# Shaping a minibinder for a Rhizophagus lipid transfer protein

The starting design is a 68-residue minibinder that sets two helices and their connecting loop against strands and loops of its target, the phosphatidylglycerol/phosphatidylinositol transfer protein from Rhizophagus.

Target sequence: MNILLFIFLFFTTFSSSTYIRRQALSPCVGTFPNEITTYTFTPNPIIIGQTATIHITGKATVPIENGALFNITLFHENQVFHQHSFEFCQMFVIPNGSTCPINGDYDFTINFPAESSTDDPVNTTVESDIRTQIINPDGNILSCIEGKITFHYP

Starting binder: QVRYSAATRRRIVEILYRYEPSPKATRILLRMLNGEEISEEELEDDLEDLIEENEDFDYEDFKDLIFG

Predicted starting complex, target first:
Amino acid sequence: MNILLFIFLFFTTFSSSTYIRRQALSPCVGTFPNEITTYTFTPNPIIIGQTATIHITGKATVPIENGALFNITLFHENQVFHQHSFEFCQMFVIPNGSTCPINGDYDFTINFPAESSTDDPVNTTVESDIRTQIINPDGNILSCIEGKITFHYP
Amino acid sequence: QVRYSAATRRRIVEILYRYEPSPKATRILLRMLNGEEISEEELEDDLEDLIEENEDFDYEDFKDLIFG
Repeated sequence: MNILLFIFLFFTTFSSSTYIRRQALSPCVGTFPNEITTYTFTPNPIIIGQTATIHITGKATVPIENGALFNITLFHENQVFHQHSFEFCQMFVIPNGSTCPINGDYDFTINFPAESSTDDPVNTTVESDIRTQIINPDGNILSCIEGKITFHYP
Repeated sequence: QVRYSAATRRRIVEILYRYEPSPKATRILLRMLNGEEISEEELEDDLEDLIEENEDFDYEDFKDLIFG
């Protein structure tokens, strides 16, 4: 049995990929006409009760129209426990001094309040799965990005 | 593919924005936008809370748009 060779190959592969587990979001499974290339939250972890900064960049091959939704879904163990839809143009485009429709490359930064709620835990850090979709008013899902996001409750 | 009409897909987007539905309702609506075929029974079951909590949501009209 060539166990030493087998272990060596696994360790070298694993080491090169471990750095970005909390910061990297990746495209959803499937085919989408548009691409999200950067999607980051600052601070990391997000501090509940404070304002976070969202930075999103991408490429709109299909125009993002006025009335498009920015849909955020939080889930755990394949169960959705939170969902919010925002108007993409109102949330990202207009505050950055632009207008819909958005064609081509885009690069937006906004402030996003991470609101506290009654019954929030104390001094607790939680990791959740997130999926974010941009959906045109005609129901066409233009882009999708998913991964892990981390919150801290002070 | 897209199996649902443009009117149905636009209505789903309006529902997601207006009502911020429960996780179960959100999942089935997004599955429909993704082109999955959904039975009337499954739709009614998964939208039950949306129907009960929102008196201005006309489920019969939505159902007729999809299946009617």

On binder helix 1, R9 and R10 meet target G139 and D138, while V13, L16 and Y17 gather around target L69. The binder's loop residue E20 hydrogen-bonds to target H84. On helix 2, P23 rests on target V80, T26 on target Q83, and L33 on target I135, G139 and I141.

Each round is compared with the parent, the best design up to that point. All structures and changes in binding are computed predictions, with no measurement to confirm them.

Round 1. Problem: What does V13->Y do in helix 1? Solution: Predicted binding is weaker. Valine sits against target L69 and P137, whereas the tyrosine variant cannot be placed reliably. The ring may be too bulky for this spot.

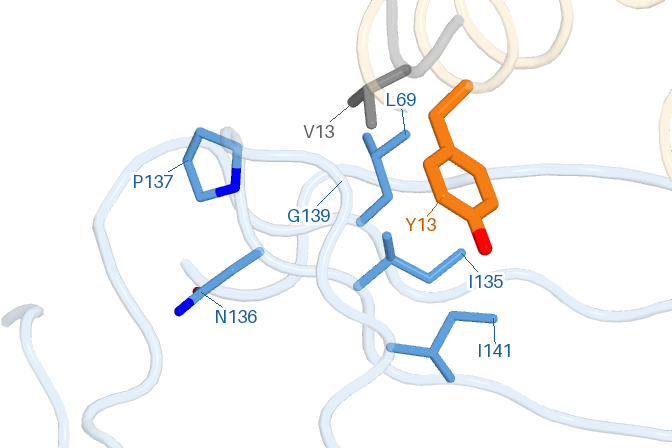
V13->Y near target L69 and P137, with the old side chain gray, the new one orange and target residues blue. Throughout, dashed lines are the polar contacts of just the one model drawn; the discussion ignores those that don't recur across predictions.

Round 2. Problem: How does L16->G, further along helix 1, fare? Solution: It scores below the parent, and its pose is uncertain. Glycine removes the side chain that leans on target L69 and may also loosen the helix.

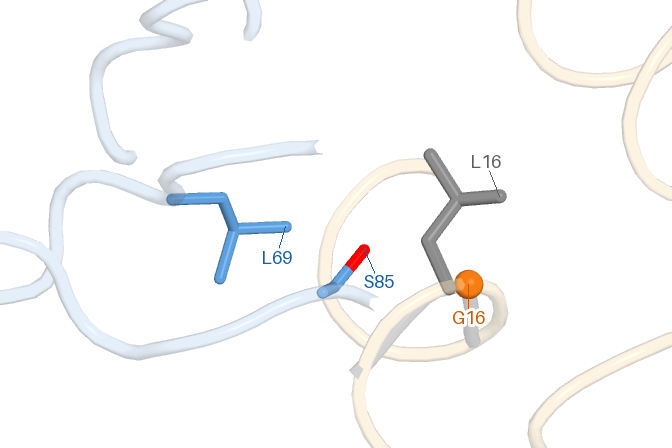
L16->G laid onto the parent's pose, beside target L69 and S85.

Round 3. Problem: What follows from T26->V in helix 2? Solution: Predicted binding is essentially unchanged, so the parent stays. These similarly shaped residues both contact target Q83, suggesting that threonine's hydroxyl adds little here.

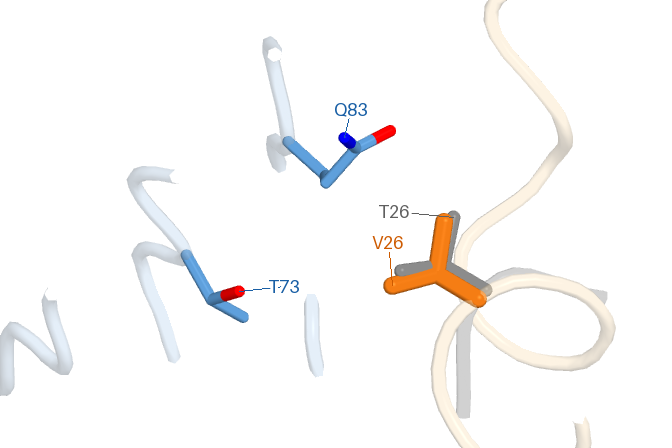
T26->V with target T73 and Q83.

Round 4. Problem: What about T26->Y? Solution: The mutation is predicted to be neutral and is not kept. Tyrosine retains the contact with target Q83 and hydrogen-bonds to the backbone of target S85, but binder R27 loses its bond to the backbone of target N78. Gain and loss may cancel.

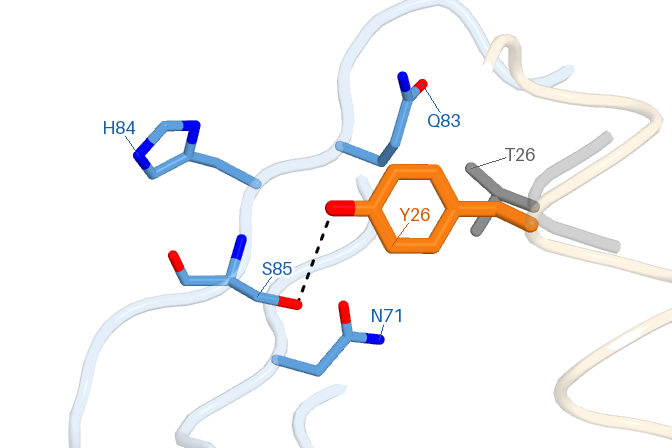
T26->Y with target Q83 and S85.

Round 5. Problem: What happens with Y17->F + L33->Q, one in each helix? Solution: Predicted binding is reduced, and no dependable pose emerges. Phenylalanine lacks the hydroxyl that bonds to target E87, and glutamine puts a polar group where leucine meets target I135 and I141. Either could be responsible.

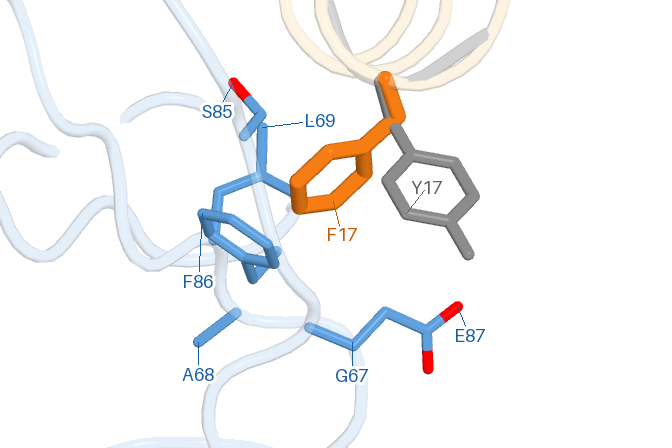
Y17->F overlaid on the parent's pose, near target L69 and E87.

Round 6. Problem: How does helix 2 take T26->N + L30->S? Solution: The pair is predicted to be deleterious. In the parent, T26 contacts target Q83, while L30 only grazes target N71, I135 and their neighbors. The variant's placement is unclear, and the two effects cannot be separated.

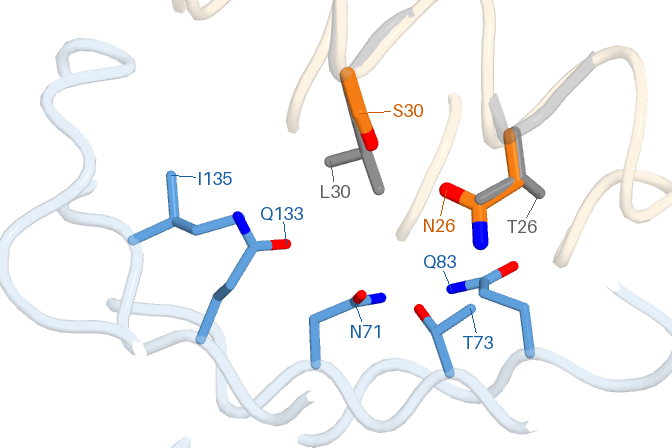
T26->N + L30->S laid onto the parent's pose, with target N71, Q83 and I135.

Round 7. Problem: What is the effect of V13->R? Solution: The variant scores below the parent and has no trustworthy pose. A long, charged side chain is probably a poor substitute for valine against the nonpolar target residues L69 and P137.

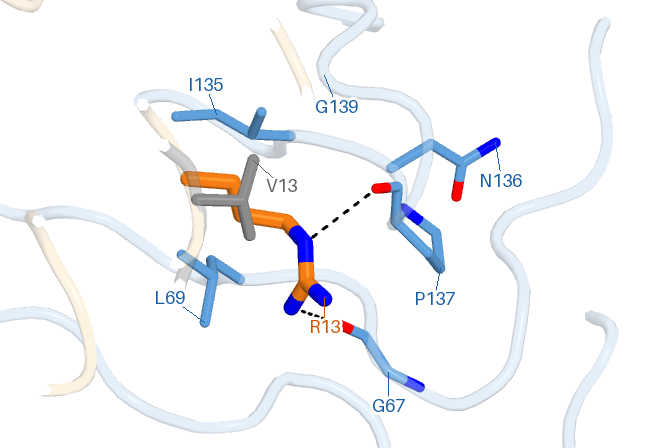
V13->R with target L69 and P137.

Round 8. Problem: Where does T26->S lead? Solution: Predicted binding is stronger, and this variant becomes the parent. Serine keeps the hydroxyl and drops a methyl group. It touches target Q83 as threonine does, so the contacts do not explain the gain.

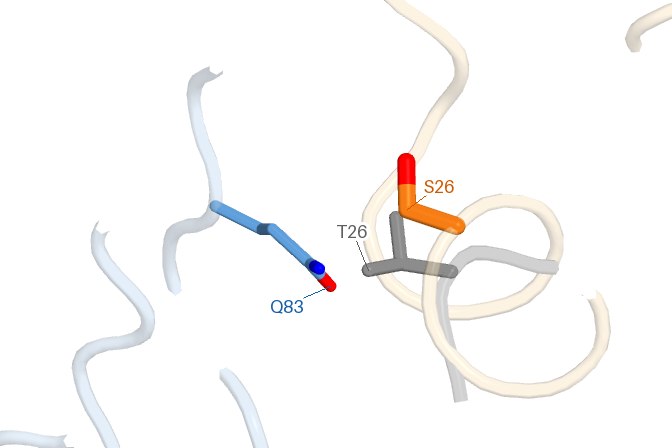
T26->S beside target Q83.

Round 9. Problem: How does the new parent respond to V13->S? Solution: Predicted binding is much weaker, with no reliable docking arrangement. Small, polar serine probably cannot replace valine's hydrophobic contact with target L69 and P137, so avoiding bulk seems insufficient here.

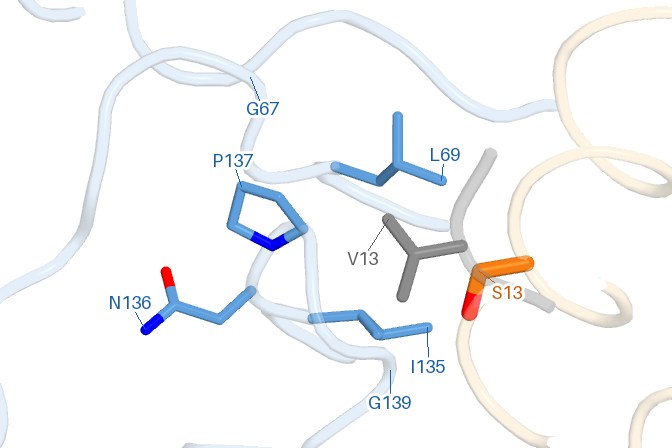
V13->S near target L69 and P137.

Round 10. Problem: What does S26->F do? Solution: It is predicted to be strongly deleterious. Serine lies against target Q83, but the phenylalanine variant's pose is unresolved. Size alone is an incomplete explanation, since tyrosine is tolerated in round 4.

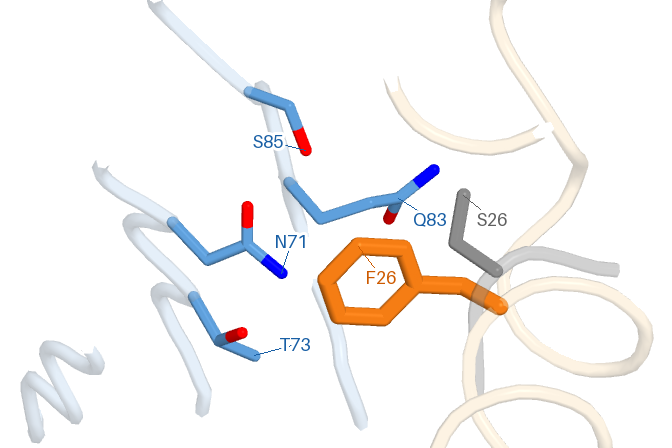
S26->F with target N71, Q83 and S85.

Round 11. Problem: How does L33->Y in helix 2 compare? Solution: It scores far below the parent and cannot be positioned with confidence. Leucine fits against target I135, G139 and I141, a surface that may not accommodate a rigid ring with a polar tip.

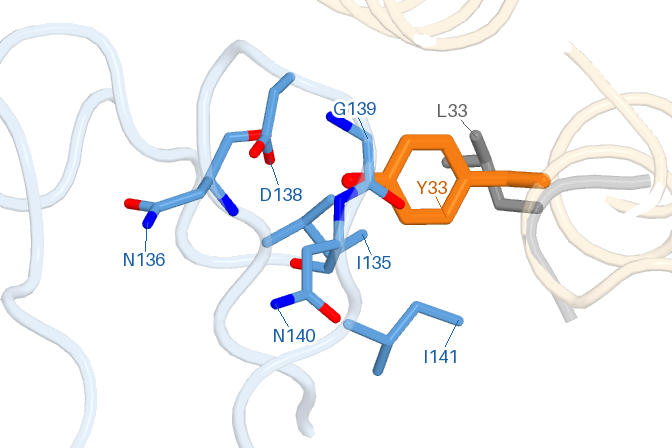
L33->Y overlaid on the parent's pose, with target I135, G139 and I141.

Round 12. Problem: What comes of Y17->R in helix 1? Solution: Predicted binding is improved, and R17 is carried forward. Arginine preserves the contacts with target L69 and E87 and adds a salt bridge to E87. That charge pairing plausibly outweighs binder E20's lost contact with target H84.

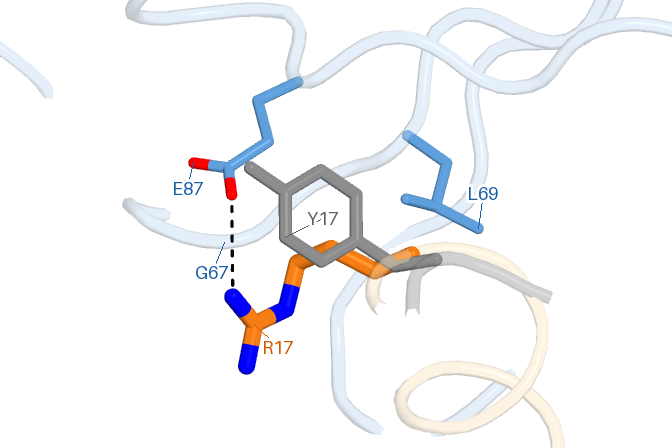
Y17->R with target L69 and E87.

Round 13. Problem: What does E20->Q do in the binder's loop? Solution: It is predicted to be beneficial and joins the parent. Glutamate has no consistent partner by this stage, whereas glutamine lies against target H84 and S85, hydrogen-bonding to H84 and the S85 backbone. Its amide can donate hydrogen bonds as well as accept them, which likely helps.

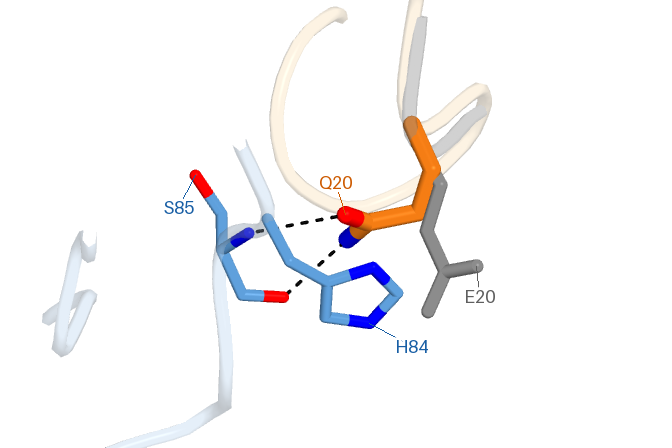
E20->Q beside target H84 and S85.

Round 14. Problem: With R17 and Q20 in the binder, how does S26->Y fare? Solution: Predicted binding is greatly reduced. Serine now hydrogen-bonds to target Q83. Tyrosine still touches Q83 but bonds instead to the side chain and backbone of target S85. Losing the Q83 bond may matter, as the threonine replaced in round 4 has no such bond to lose.

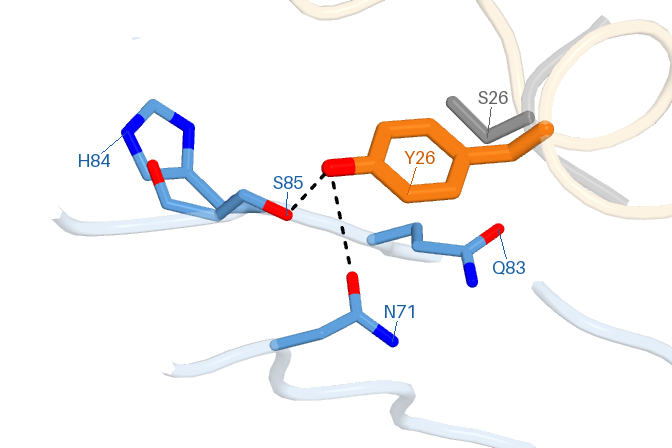
S26->Y with target Q83 and S85.

Round 15. Problem: What about P23->Y, early in helix 2? Solution: Predicted binding is weaker. Both residues rest on target V80, so the contacts offer no clear cause. Proline's rigidity may help set the start of the helix.

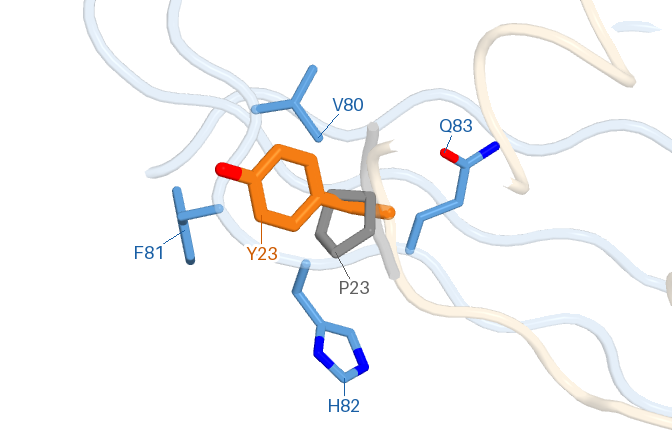
P23->Y near target V80, F81 and H82.

Round 16. Problem: How does V13->Q perform? Solution: It scores below the parent. Glutamine keeps valine's contacts with target L69 and P137 and adds hydrogen bonds to the backbone of target G67, I135 and N136. However, binder L16 loses contact with target L69. That loss and the cost of burying an amide may outweigh the new bonds.

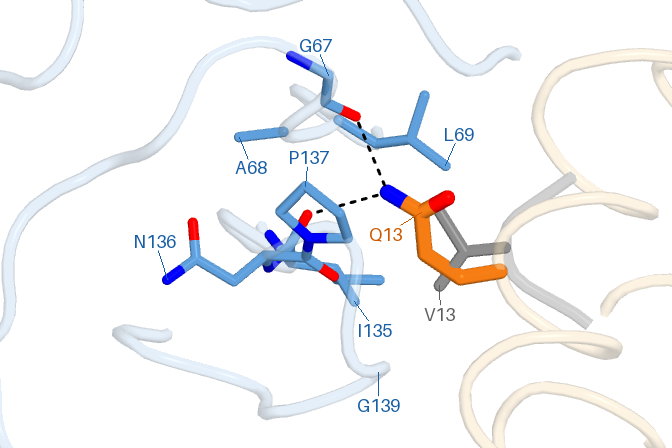
V13->Q with target G67, L69, I135, N136 and P137.

Round 17. Problem: What results from R27->D + N34->Q in helix 2? Solution: Predicted binding is stronger, and both are kept. Binder R27 has no lasting contact in the parent, and D27 just brushes target V80. At position 34, the longer glutamine turns a glancing touch on target I141 into real packing. Added reach or altered charge could help, but neither is tested alone.

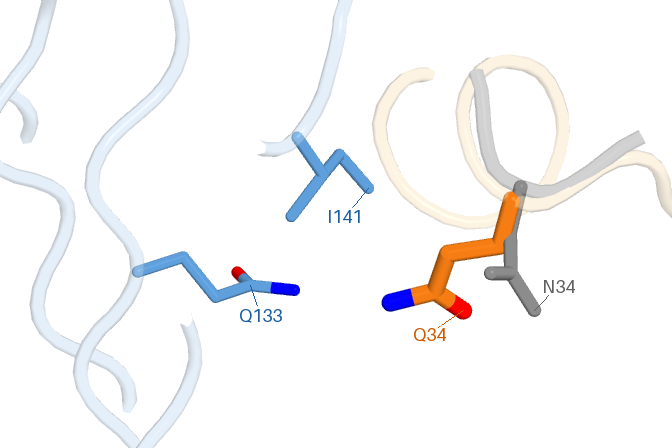
N34->Q with target Q133 and I141.

Round 18. Problem: What does R9->K + L30->H do across the two helices? Solution: The pair is predicted to be strongly deleterious. Lysine loses arginine's hydrogen bond to the backbone of target D138 and hardly reaches target G139. Histidine keeps leucine's contact with target N71 and adds hydrogen bonds to it and to target Q83. The lost anchor or a poorly suited polar ring could be the cause.

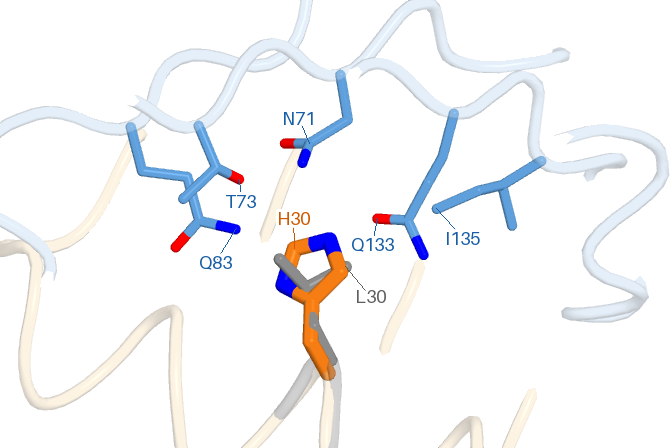
L30->H with target N71 and Q83.

The best design is the one from round 17, carrying Y17->R + E20->Q + T26->S + R27->D + N34->Q. Its predicted binding is much stronger than the starting design's, and its interface is modelled with confidence.

Final binder: QVRYSAATRRRIVEILRRYQPSPKASDILLRMLQGEEISEEELEDDLEDLIEENEDFDYEDFKDLIFG

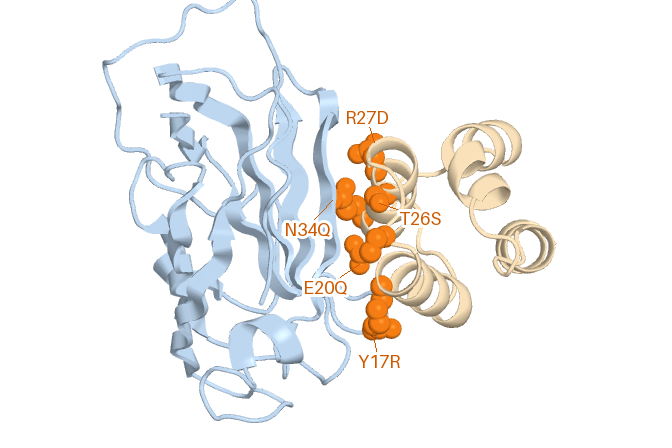
The final complex, with the target pale blue, the binder pale orange and side chains that differ from the start as orange spheres.

For this target, the predictions favor aliphatic side chains on its nonpolar patches: binder V13 and L16 on target L69, and binder L33 on target I135 and I141. Around these they favor matched polar partners: arginine at 17 for target E87, glutamine at 20 for target H84 and S85, and serine at 26 for target Q83. They also prefer proline to tyrosine at 23, against target V80. Support for binder R9 with L30, and D27 with Q34, comes only from paired mutations.

The predictions argue against bulky or polar replacements at binder position 13, glycine at 16, tyrosine at 33, and aromatic rings in place of S26. They also caution against adding hydrogen bonds at the expense of existing contacts.